# Mutating an antibody Fv against a Limosilactobacillus DUF1659 protein

The target is a DUF1659 domain-containing protein from Limosilactobacillus.

Target sequence: MQMVRNFKSAKIQLTLTNSEHPKGVKHPFNNIIEDVTNEQVAQFSAAIEMLTAEKCLDTDIIVTSQVAMNN

Starting Fv, numbered sequentially along each chain: VH: EVQLVESGGGLVQPGRSLRLSCTASGFTGDIFITDWVRQAPGKGLEWVAEIMTFEKIIHTEYAESVKGRFTISRDDSKSIVYLQMNSLRTEDTALYYCTRPGPPGSRDSRGTVFDVWGKGTTVTVSS VL: DIQMTQSPSSVSASVGDRVTITCRASQSVSSKLNWYQQKPGKAPKLLIYKASILQSGVPSRFSGSGSGTDFTLTISSLQPEDFASYFCQQHFSGTSTFGGGTKVEME

Folding the sequences together gives this model.
């Protein structure tokens, strides 16, 4: 009996801070495609910082997979 | 100048499919955000979907009323955003606007402020 | 989904009147609330963002207030060009929803 992980979804969650929210606020980016690299996420965070004039304190990649039994 | 032009609207029967296009010009920057907002005749505004792209990072969101039936996508090489509408229903009848935020450095970091709008394209779903 | 309840659905008013429009969110949206004006046959136009900040070029007779769940758009002295429909929009949690709209029409 063998278990298989099938990709279902991913999201990126940035914790962004500014003077109004010095501890940061989490901002989700849902429905991200599979195969996002750490380099791509770092570049995305930097681009969001430029777009918003905020600082990114933390970045989470959250992946959901379905586990199925191989018959 | 920043402009958005919708196309692809028309008359279709329920259960059929239609693809809308939104062509953007005059935008610069590394992050592209485009939303679809619809307005049924004589009714208010209803947000439909959003796509945000940065390189190969693609983020999408959908209103619950269209989830599973509509797909938003972008052709990066042509700066065109598509809304693929499957399993159309009469309640999908509306004027469909594409819209996006203003230039980079806008004042709100946590949401889409719809500063630029197209003129809309009409979708009629009727038997 | 965050529900936006906008009231009133319509108001009849005269030039010079003070008009107040409210939006209530089903849960807190912090200050992530925008207001739009729409005239017949036209696309919506942004008036106010972050609950209270006027968009460039918007007359100062428009003002917004509130945070959390209760928000207000006020037109301090209605002008002829202000007869239009008005919509609030929340954009807090990565999705967006609009209020049902308020039509401001001549008495």
């Amino acid at each position: 009996m063998q278990m298989v992980r099938n990709f279902k979804s991913a999201k990126i969650q940035l914790t962004l801070t500014n003077s109004e929210h010095p501890k940061g606020v989490k901002h989700p980016f849902n429905n991200i495609i599979e195969d996002v690299t750490n380099e791509q996420v770092a570049q995305f965070s930097a681009a969001i910082e430029m777009l918003t004039a905020e600082k990114c304190l933390d970045t989470d990649i959250i992946v959901t997979s379905q586990v199925a039994m191989n018959n | 100048e920043v402009q958005l032009v919708e196309s692809g609207g028309g008359l279709v029967q329920p259960g059929r499919s239609l693809r809308l296009s939104c062509t953007a010009s005059g935008f610069t920057g590394d992050i592209f955000i485009t939303d679809w907002v619809r307005q049924a005749p004589g009714k208010g505004l209803e947000w439909v979907a959003e796509i945000m792209t940065f390189e190969k990072i693609i983020h999408t969101e959908y209103a619950e009323s269209v989830k599973g039936r509509f797909t938003i996508s972008r052709d990066d090489s042509k700066s065109i955003v598509y809304l693929q509408m499957n399993s159309l229903r009469t309640e999908d009848t509306a004027l469909y606007y594409c819209t996006r935020p203003g230039p980079p450095g806008s004042r709100d970091s946590r949401g889409t402020v719809f500063d630029v709008w197209g003129k809309g394209t009409t979708v009629t779903v009727s038997s | 989904d965050i529900q936006m309840t906008q009231s009133p659905s319509s108001v009849s008013a005269s030039v010079g009147d003070r008009v107040t429009i409210t939006c209530r969110a089903s849960q807190s949206v912090s200050s992530k609330l925008n207001w739009y004006q729409q005239k017949p046959g036209k696309a919506p136009k942004l008036l106010i963002y972050k609950a209270s900040i006027l968009q460039s070029g918007v007359p100062s007779r428009f003002s917004g207030s509130g945070s959390g769940t209760d928000f207000t758009l006020t037109i301090s002295s209605l002008q002829p060009e202000d007869f239009a429909s008005y919509f609030c929009q929340q954009h807090f949690s990565g999705t967006s929803t609009f209020g049902g709209g308020t039509k401001v029409e001549m008495e």

All structures and effects on binding are a prediction model's estimates, presumably reasonable but not measured.

## The heavy-chain loops and their light-chain neighbors

Swapping in arginine in place of heavy-chain Gly105 and leucine in place of heavy-chain Thr112 is predicted to give a stronger binder. Leu112 settles against target Leu51, a hydrophobic pairing that threonine lacks, while Arg105 gives up glycine's backbone hydrogen bond to that residue. The pose shifts, and light-chain Lys32 forms a salt bridge with target Glu54. The leucine is the likelier contributor, though it is not tested alone. Both mutations carry forward.

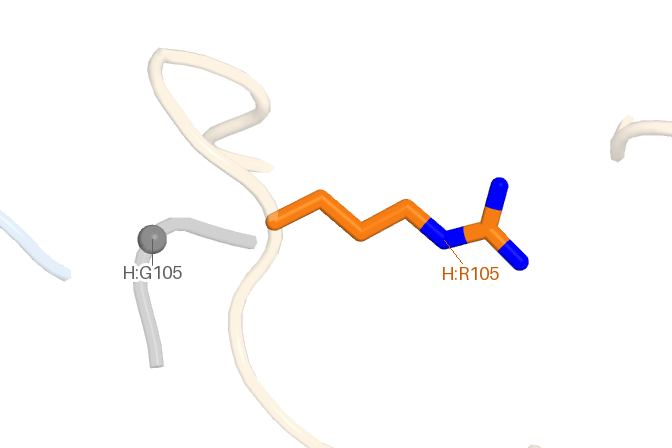
Arginine in place of heavy-chain Gly105, with the old binder laid onto the new pose; old side chains are gray, new ones orange and target residues blue, though none is close enough to draw here. Dashes in these pictures mark polar contacts in a single prediction; some don't hold up in repeat predictions, and the text doesn't count them.

Tryptophan in place of heavy-chain Ile57, with valine in place of heavy-chain Ile58, is expected to render the Fv less potent than the running best. Trp57 keeps isoleucine's contacts with target Ile12, Val36, Gln40 and Phe44 and adds Ile32, while Val58 loses an already faint contact. Heavy-chain Met52 and Phe54 come away from target Phe29 and Phe44, respectively, so the bulky indole may displace its neighbors.

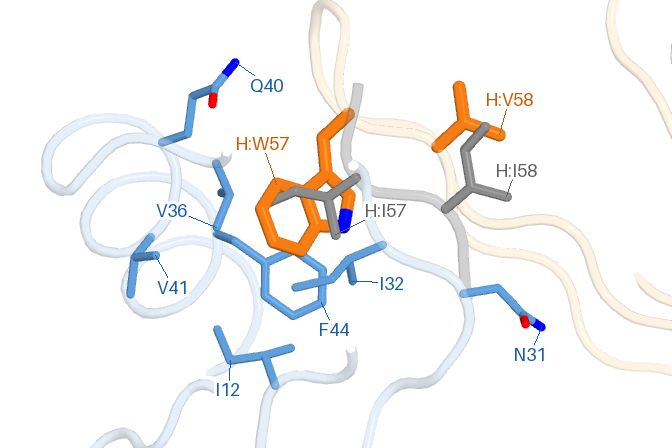
Tryptophan and valine in place of heavy-chain Ile57 and Ile58, with target Ile12, Ile32, Val36 and Phe44.

If the Fv takes isoleucine in place of heavy-chain Gly111, asparagine in place of light-chain Lys50 and tyrosine in place of light-chain Phe92, predicted binding weakens. Ile111 preserves the backbone hydrogen bond to target Leu51, and Asn50 loses only glancing contacts. Tyr92 merely brushes target Val25, where phenylalanine packs, and the salt bridge to target Glu54 disappears. A looser light-chain grip may be the cause.

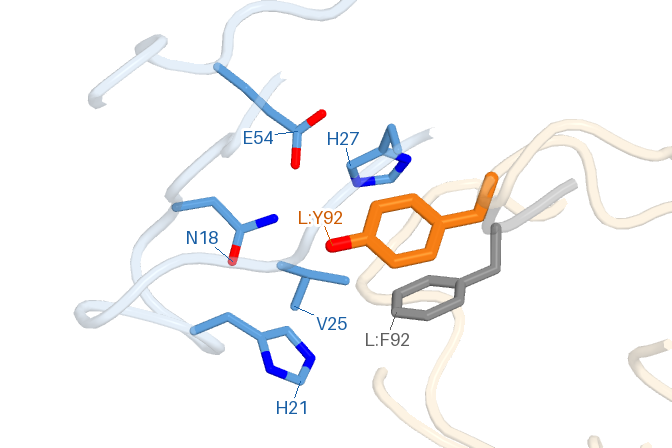
Tyrosine in place of light-chain Phe92, with target His21, Val25, His27 and Glu54.

Taken together, tyrosine in place of heavy-chain Ile57 and methionine in place of heavy-chain His59 strongly disfavor modelled binding. No reliable pose emerges, so the new contacts are unknown. In the running best, His59 lies against target Phe29 and hydrogen-bonds to the backbone of target Asn30, a bond that methionine's side chain is ill suited to replace.

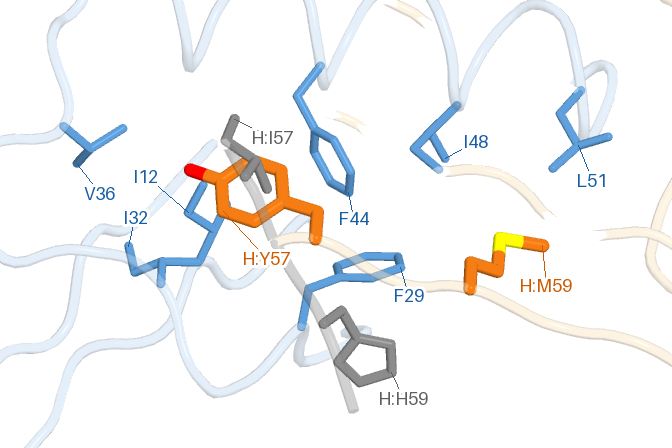
Tyrosine and methionine in place of heavy-chain Ile57 and His59, with target Phe29, Ile32 and Phe44.

Predicted engagement by the mutant with tyrosine in place of heavy-chain Ile31 and aspartate in place of heavy-chain Gly111 wanes sharply. The Fv cannot be placed with confidence. The original residues meet target Ala47 and Leu51 on a hydrophobic helix face, where either a large ring or a negative charge could be costly.

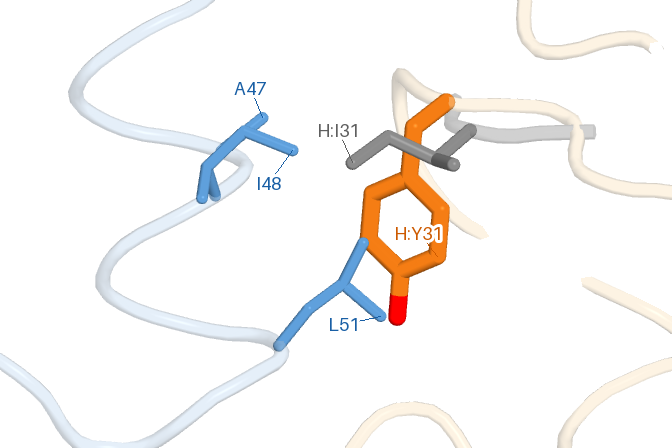
Tyrosine in place of heavy-chain Ile31, with target Ala47, Ile48 and Leu51.

## CDR-H2 between the target's loop and helix

As a variant of the running best, the mutant with isoleucine in place of heavy-chain Lys56 is a stronger predicted binder. Lysine rests only on target Ile33. Isoleucine also reaches target Val36 and Gln40 and makes a backbone hydrogen bond with target Ile33, while heavy-chain Ile58 gains backbone bonds to target Asn31. The branched hydrophobic side chain probably seats the loop so that the two backbones can pair. This mutation carries forward.

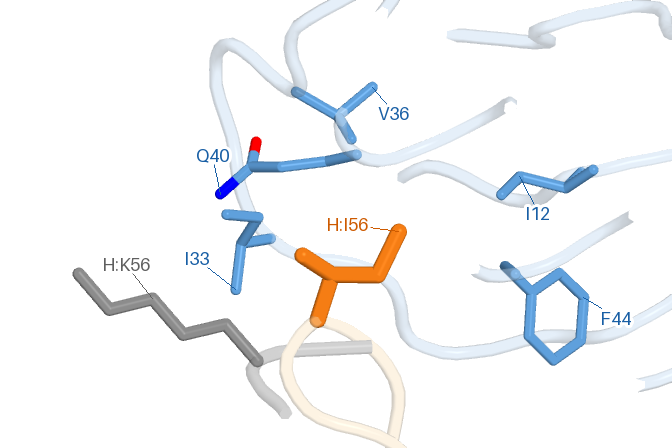
Isoleucine in place of heavy-chain Lys56, with target Ile33, Val36 and Gln40.

Swapping in arginine in place of heavy-chain Phe54 and aspartate in place of heavy-chain Ile56 is predicted to leave a far weaker binder. There is no trustworthy pose to inspect. Phe54 normally covers target Gln43, Phe44 and Ala47, and both mutations bring charge to largely nonpolar surfaces, where shedding water is presumably expensive.

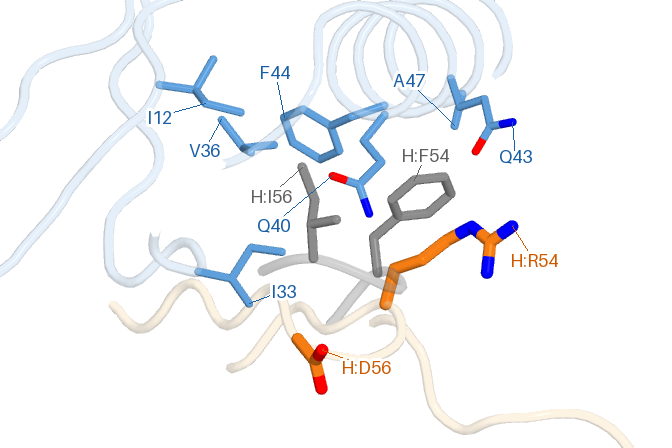
Arginine and aspartate in place of heavy-chain Phe54 and Ile56, laid onto the earlier pose, with target Ile33, Val36, Phe44 and Ala47.

Leucine in place of heavy-chain Phe54, with methionine in place of light-chain Phe92, is expected to render the Fv much less potent. Leu54 holds target Phe44 but loses Gln43 and Ala47, and Met92 leaves target Val25. Both replacements are hydrophobic, which suggests that the breadth of a ring matters at one or both sites.

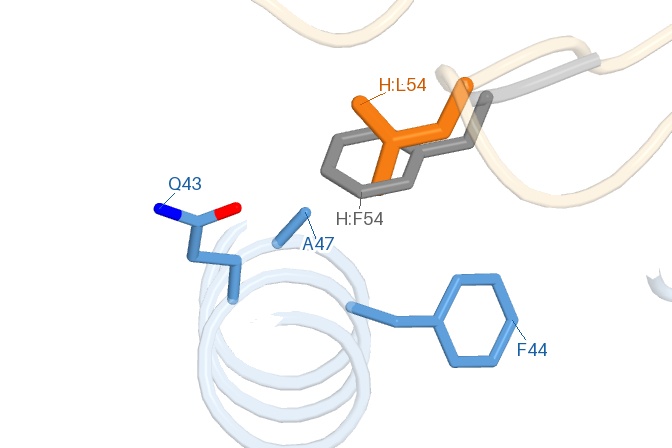
Leucine in place of heavy-chain Phe54, with target Gln43, Phe44 and Ala47.

## The end of the helix and the neighboring strand

If the Fv takes glutamine in place of heavy-chain Ser109 and asparagine in place of light-chain Phe92, computed binding weakens. Serine hydrogen-bonds to the backbone of target Thr52 and Ala53, and phenylalanine covers target Val25. Neither replacement keeps a steady contact. Glutamine may be too long for the first role, and asparagine too small and polar for the second.

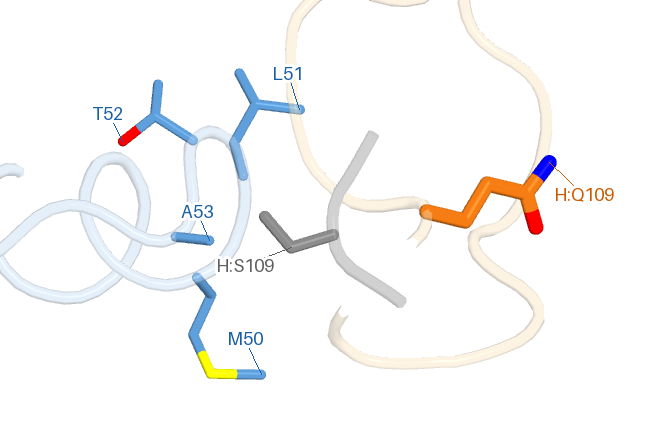
Glutamine in place of heavy-chain Ser109, with target Met50, Leu51, Thr52 and Ala53.

As a set, leucine in place of heavy-chain Ile56, phenylalanine in place of heavy-chain Ser109 and tryptophan in place of light-chain Phe92 strongly disfavor predicted binding. Leu56 retains only target Gln40, and the backbone bonds to target Ile33 and Asn31 vanish. Phe109 lies on target Thr52 and Glu54 without serine's hydrogen bonds, while Trp92 still covers target Val25. The lost hydrogen bonds plausibly outweigh the new packing.

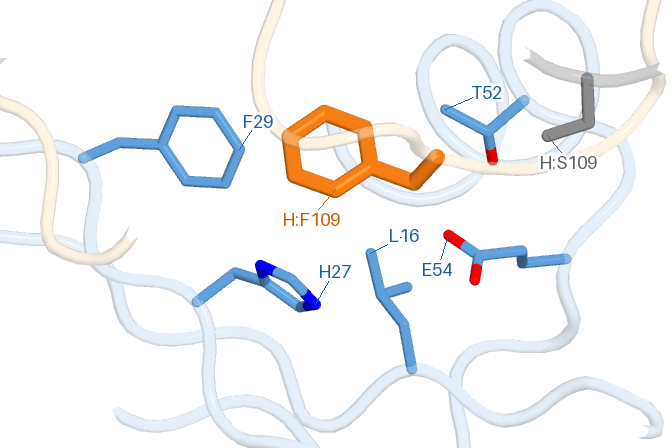
Phenylalanine in place of heavy-chain Ser109, with the old binder laid onto the new pose, near target His27, Thr52 and Glu54.

With asparagine in place of heavy-chain Met52 and alanine in place of light-chain Ser30, modelled engagement falls steeply. The pose is too uncertain to read. Asparagine seems a poor match for methionine's hydrophobic partners, target Phe29, Phe44 and Ile48, and alanine lacks the hydroxyl that bonds to target Glu20.

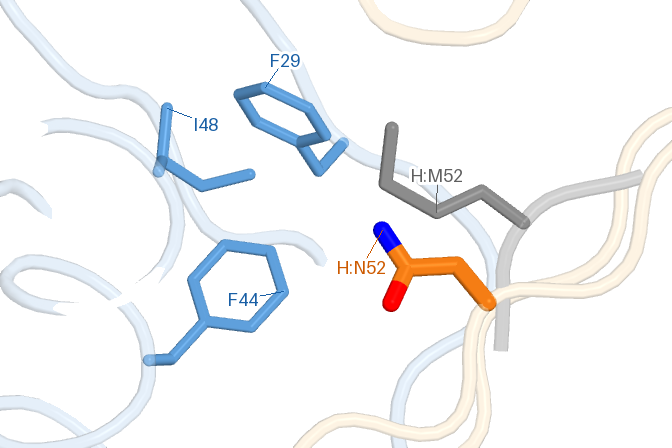
Asparagine in place of heavy-chain Met52, with target Phe29, Phe44 and Ile48.

## Backbone contacts of CDR-H2 and CDR-H3

The mutant with lysine in place of heavy-chain Ile56 and methionine in place of heavy-chain Ile58 is a weaker predicted binder than the running best. Lys56 again touches only target Ile33, without the backbone bond, and Met58 grazes target Asn31 instead of bonding to it. This mirrors the earlier single mutation, though methionine may contribute.

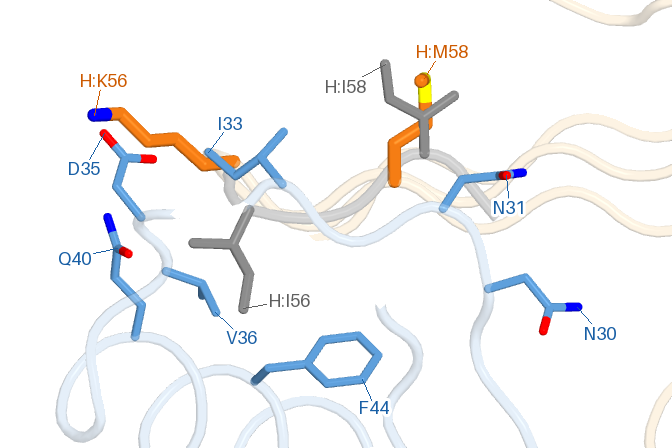
Lysine and methionine in place of heavy-chain Ile56 and Ile58, with target Asn31, Ile33, Val36 and Gln40.

Swapping in isoleucine in place of Thr34, threonine in place of Ser106 and proline in place of Arg107, all heavy-chain residues, is predicted to leave an about equally good binder. None of these positions steadily touches the target before or after. Elsewhere, target Leu51 gains packing from heavy-chain Ile31 but loses its bond to heavy-chain Gly111, and such changes may roughly cancel. The mutations are not kept.

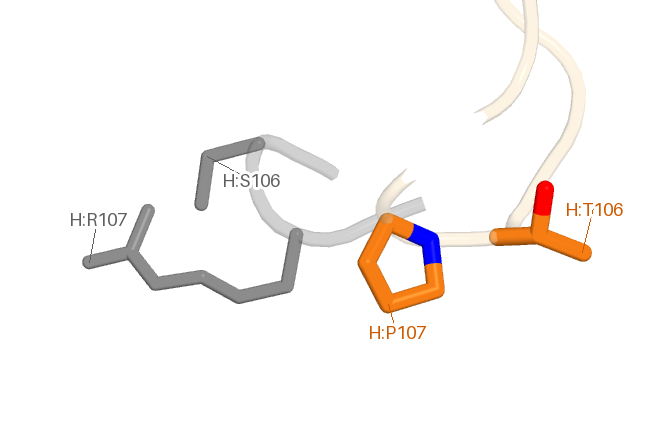
Threonine and proline in place of heavy-chain Ser106 and Arg107, with no target residue close enough to draw.

Tyrosine in place of both heavy-chain Gly111 and Leu112 is expected to render the Fv about as potent as the running best. Tyr111 only skims the helix end, but Tyr112 takes over the backbone bond to target Leu51 and still packs against it. The same interactions apparently survive in a new arrangement. The running best is unchanged.

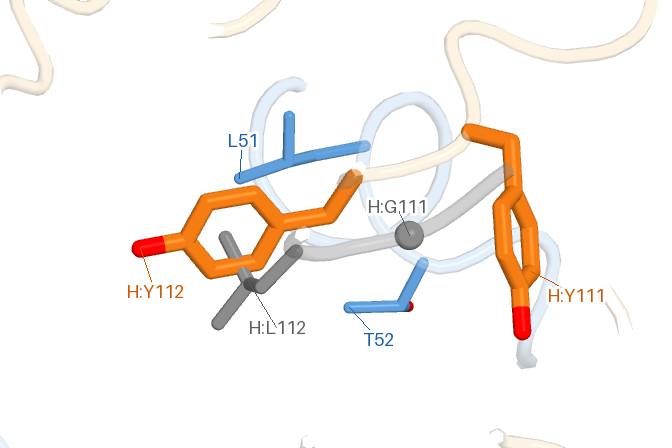
Tyrosines in place of heavy-chain Gly111 and Leu112, with target Leu51 and Thr52.

## Around target Phe29 and Phe44

If histidine is introduced in place of heavy-chain Phe54 and leucine in place of heavy-chain Ile56, predicted binding weakens. The smaller, more polar His54 loses target Ala47. Leu56 loses target Val36, and the backbone bonds to target Ile33 and Asn31 go too. Both Leu56 mutants break this pairing, suggesting that isoleucine's shape matters beyond its hydrophobicity.

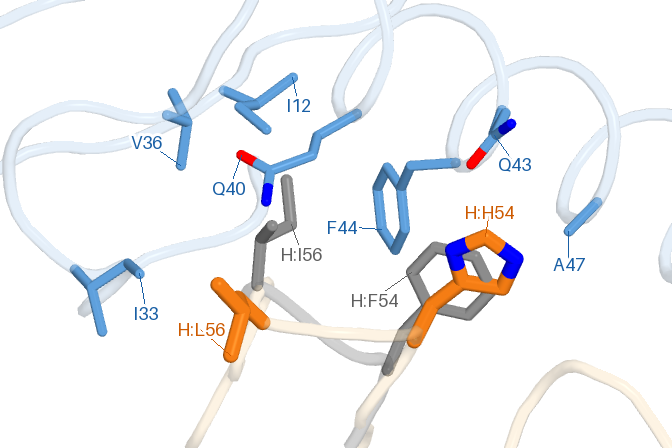
Histidine and leucine in place of heavy-chain Phe54 and Ile56, with target Ile33, Val36, Phe44 and Ala47.

Taken together, tyrosine in place of heavy-chain Phe54 and glutamine in place of heavy-chain Ile58 appear to favor modelled binding. Tyr54 keeps the ring's contacts with target Gln43, Phe44 and Ala47 and adds a hydrogen bond to the Gln43 backbone. Gln58 holds target Asn31 through its backbone, just as isoleucine does. The new hydroxyl may explain the gain, but neither mutation is isolated. Both carry forward.

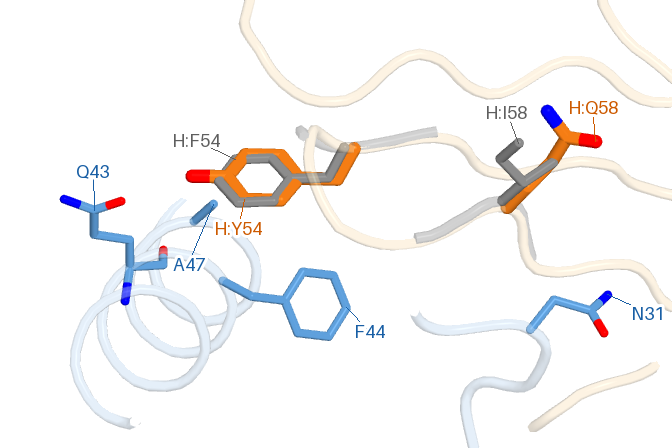
Tyrosine and glutamine in place of heavy-chain Phe54 and Ile58, with target Asn31, Gln43, Phe44 and Ala47.

Predicted engagement by the mutant with tryptophan in place of heavy-chain His59 and tyrosine in place of light-chain Lys32 drops sharply. No dependable pose results. Tryptophan may be too large to reproduce histidine's hydrogen bonds with target Asn30, and tyrosine cannot supply lysine's salt bridge to target Glu54.

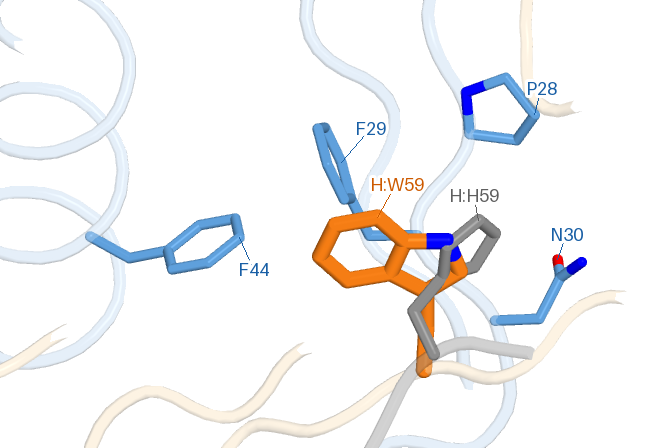
Tryptophan in place of heavy-chain His59, with target Pro28, Phe29, Asn30 and Phe44.

The mutant with methionine in place of heavy-chain Ile31, leucine in place of heavy-chain Met52 and threonine in place of light-chain Ser93 is a stronger predicted binder than the running best. Met31 keeps target Ala47 and Ile48 and trades Leu51 for Phe44, while heavy-chain Ile33 picks up target Leu51. Leu52 sits more loosely than methionine against target Phe29 and Ile48. Thr93 exchanges a hydrogen bond to target His27 for packing, and heavy-chain Tyr54 loses its bond to target Gln43. A better hydrophobic fit along the helix may offset these losses, but the contacts do not settle it. All three mutations carry forward.

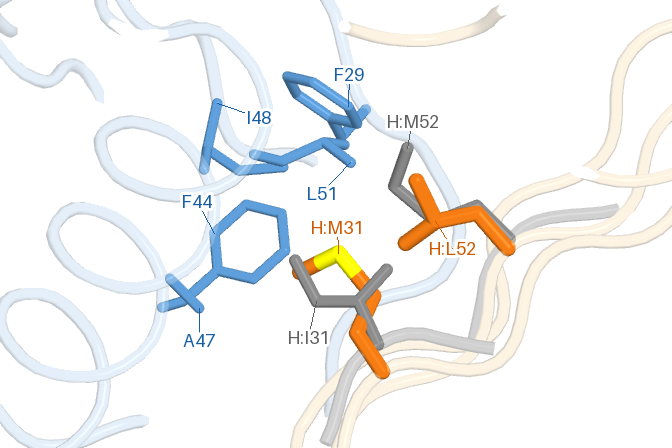
Methionine and leucine in place of heavy-chain Ile31 and Met52, with target Phe29, Phe44, Ala47, Ile48 and Leu51.

## The whole interface

This last mutant is the overall best, with a confidently modelled interface and far better predicted binding than the starting Fv.

Final sequence: VH: EVQLVESGGGLVQPGRSLRLSCTASGFTGDMFITDWVRQAPGKGLEWVAEILTYEIIQHTEYAESVKGRFTISRDDSKSIVYLQMNSLRTEDTALYYCTRPGPPRSRDSRGLVFDVWGKGTTVTVSS VL: DIQMTQSPSSVSASVGDRVTITCRASQSVSSKLNWYQQKPGKAPKLLIYKASILQSGVPSRFSGSGSGTDFTLTISSLQPEDFASYFCQQHFTGTSTFGGGTKVEME

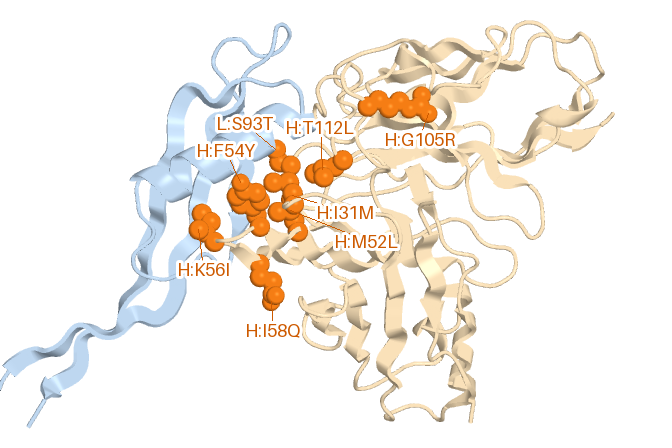
The final complex, with the target pale blue, the binder pale orange and side chains that differ from the start as orange spheres.

The predictions favor hydrophobic cover along the target helix from Phe44 to Leu51, supplied by heavy-chain Met31, Ile33 and Leu112 and a six-membered aromatic ring at heavy-chain position 54. They also favor backbone pairing between CDR-H2 and target Asn31 and Ile33. Heavy-chain Ile56 supports that pairing and is the only gain traced to a single mutation. Beside it, the favored designs keep heavy-chain Ile57 for packing, His59 for hydrogen bonds to target Asn30, and a nonpolar residue at heavy-chain position 52.

At the rim, they favor a small hydrogen-bonding serine at heavy-chain position 109, light-chain Lys32 opposite target Glu54, light-chain Phe92 on target Val25, and light-chain Ser30 and Ser31 facing target Glu20.

The predictions argue against charge at heavy-chain positions 54 and 56, leucine at either, and larger rings at heavy-chain positions 57 and 59. Most of these cautions come from combined mutations, so blame at any one position remains an inference.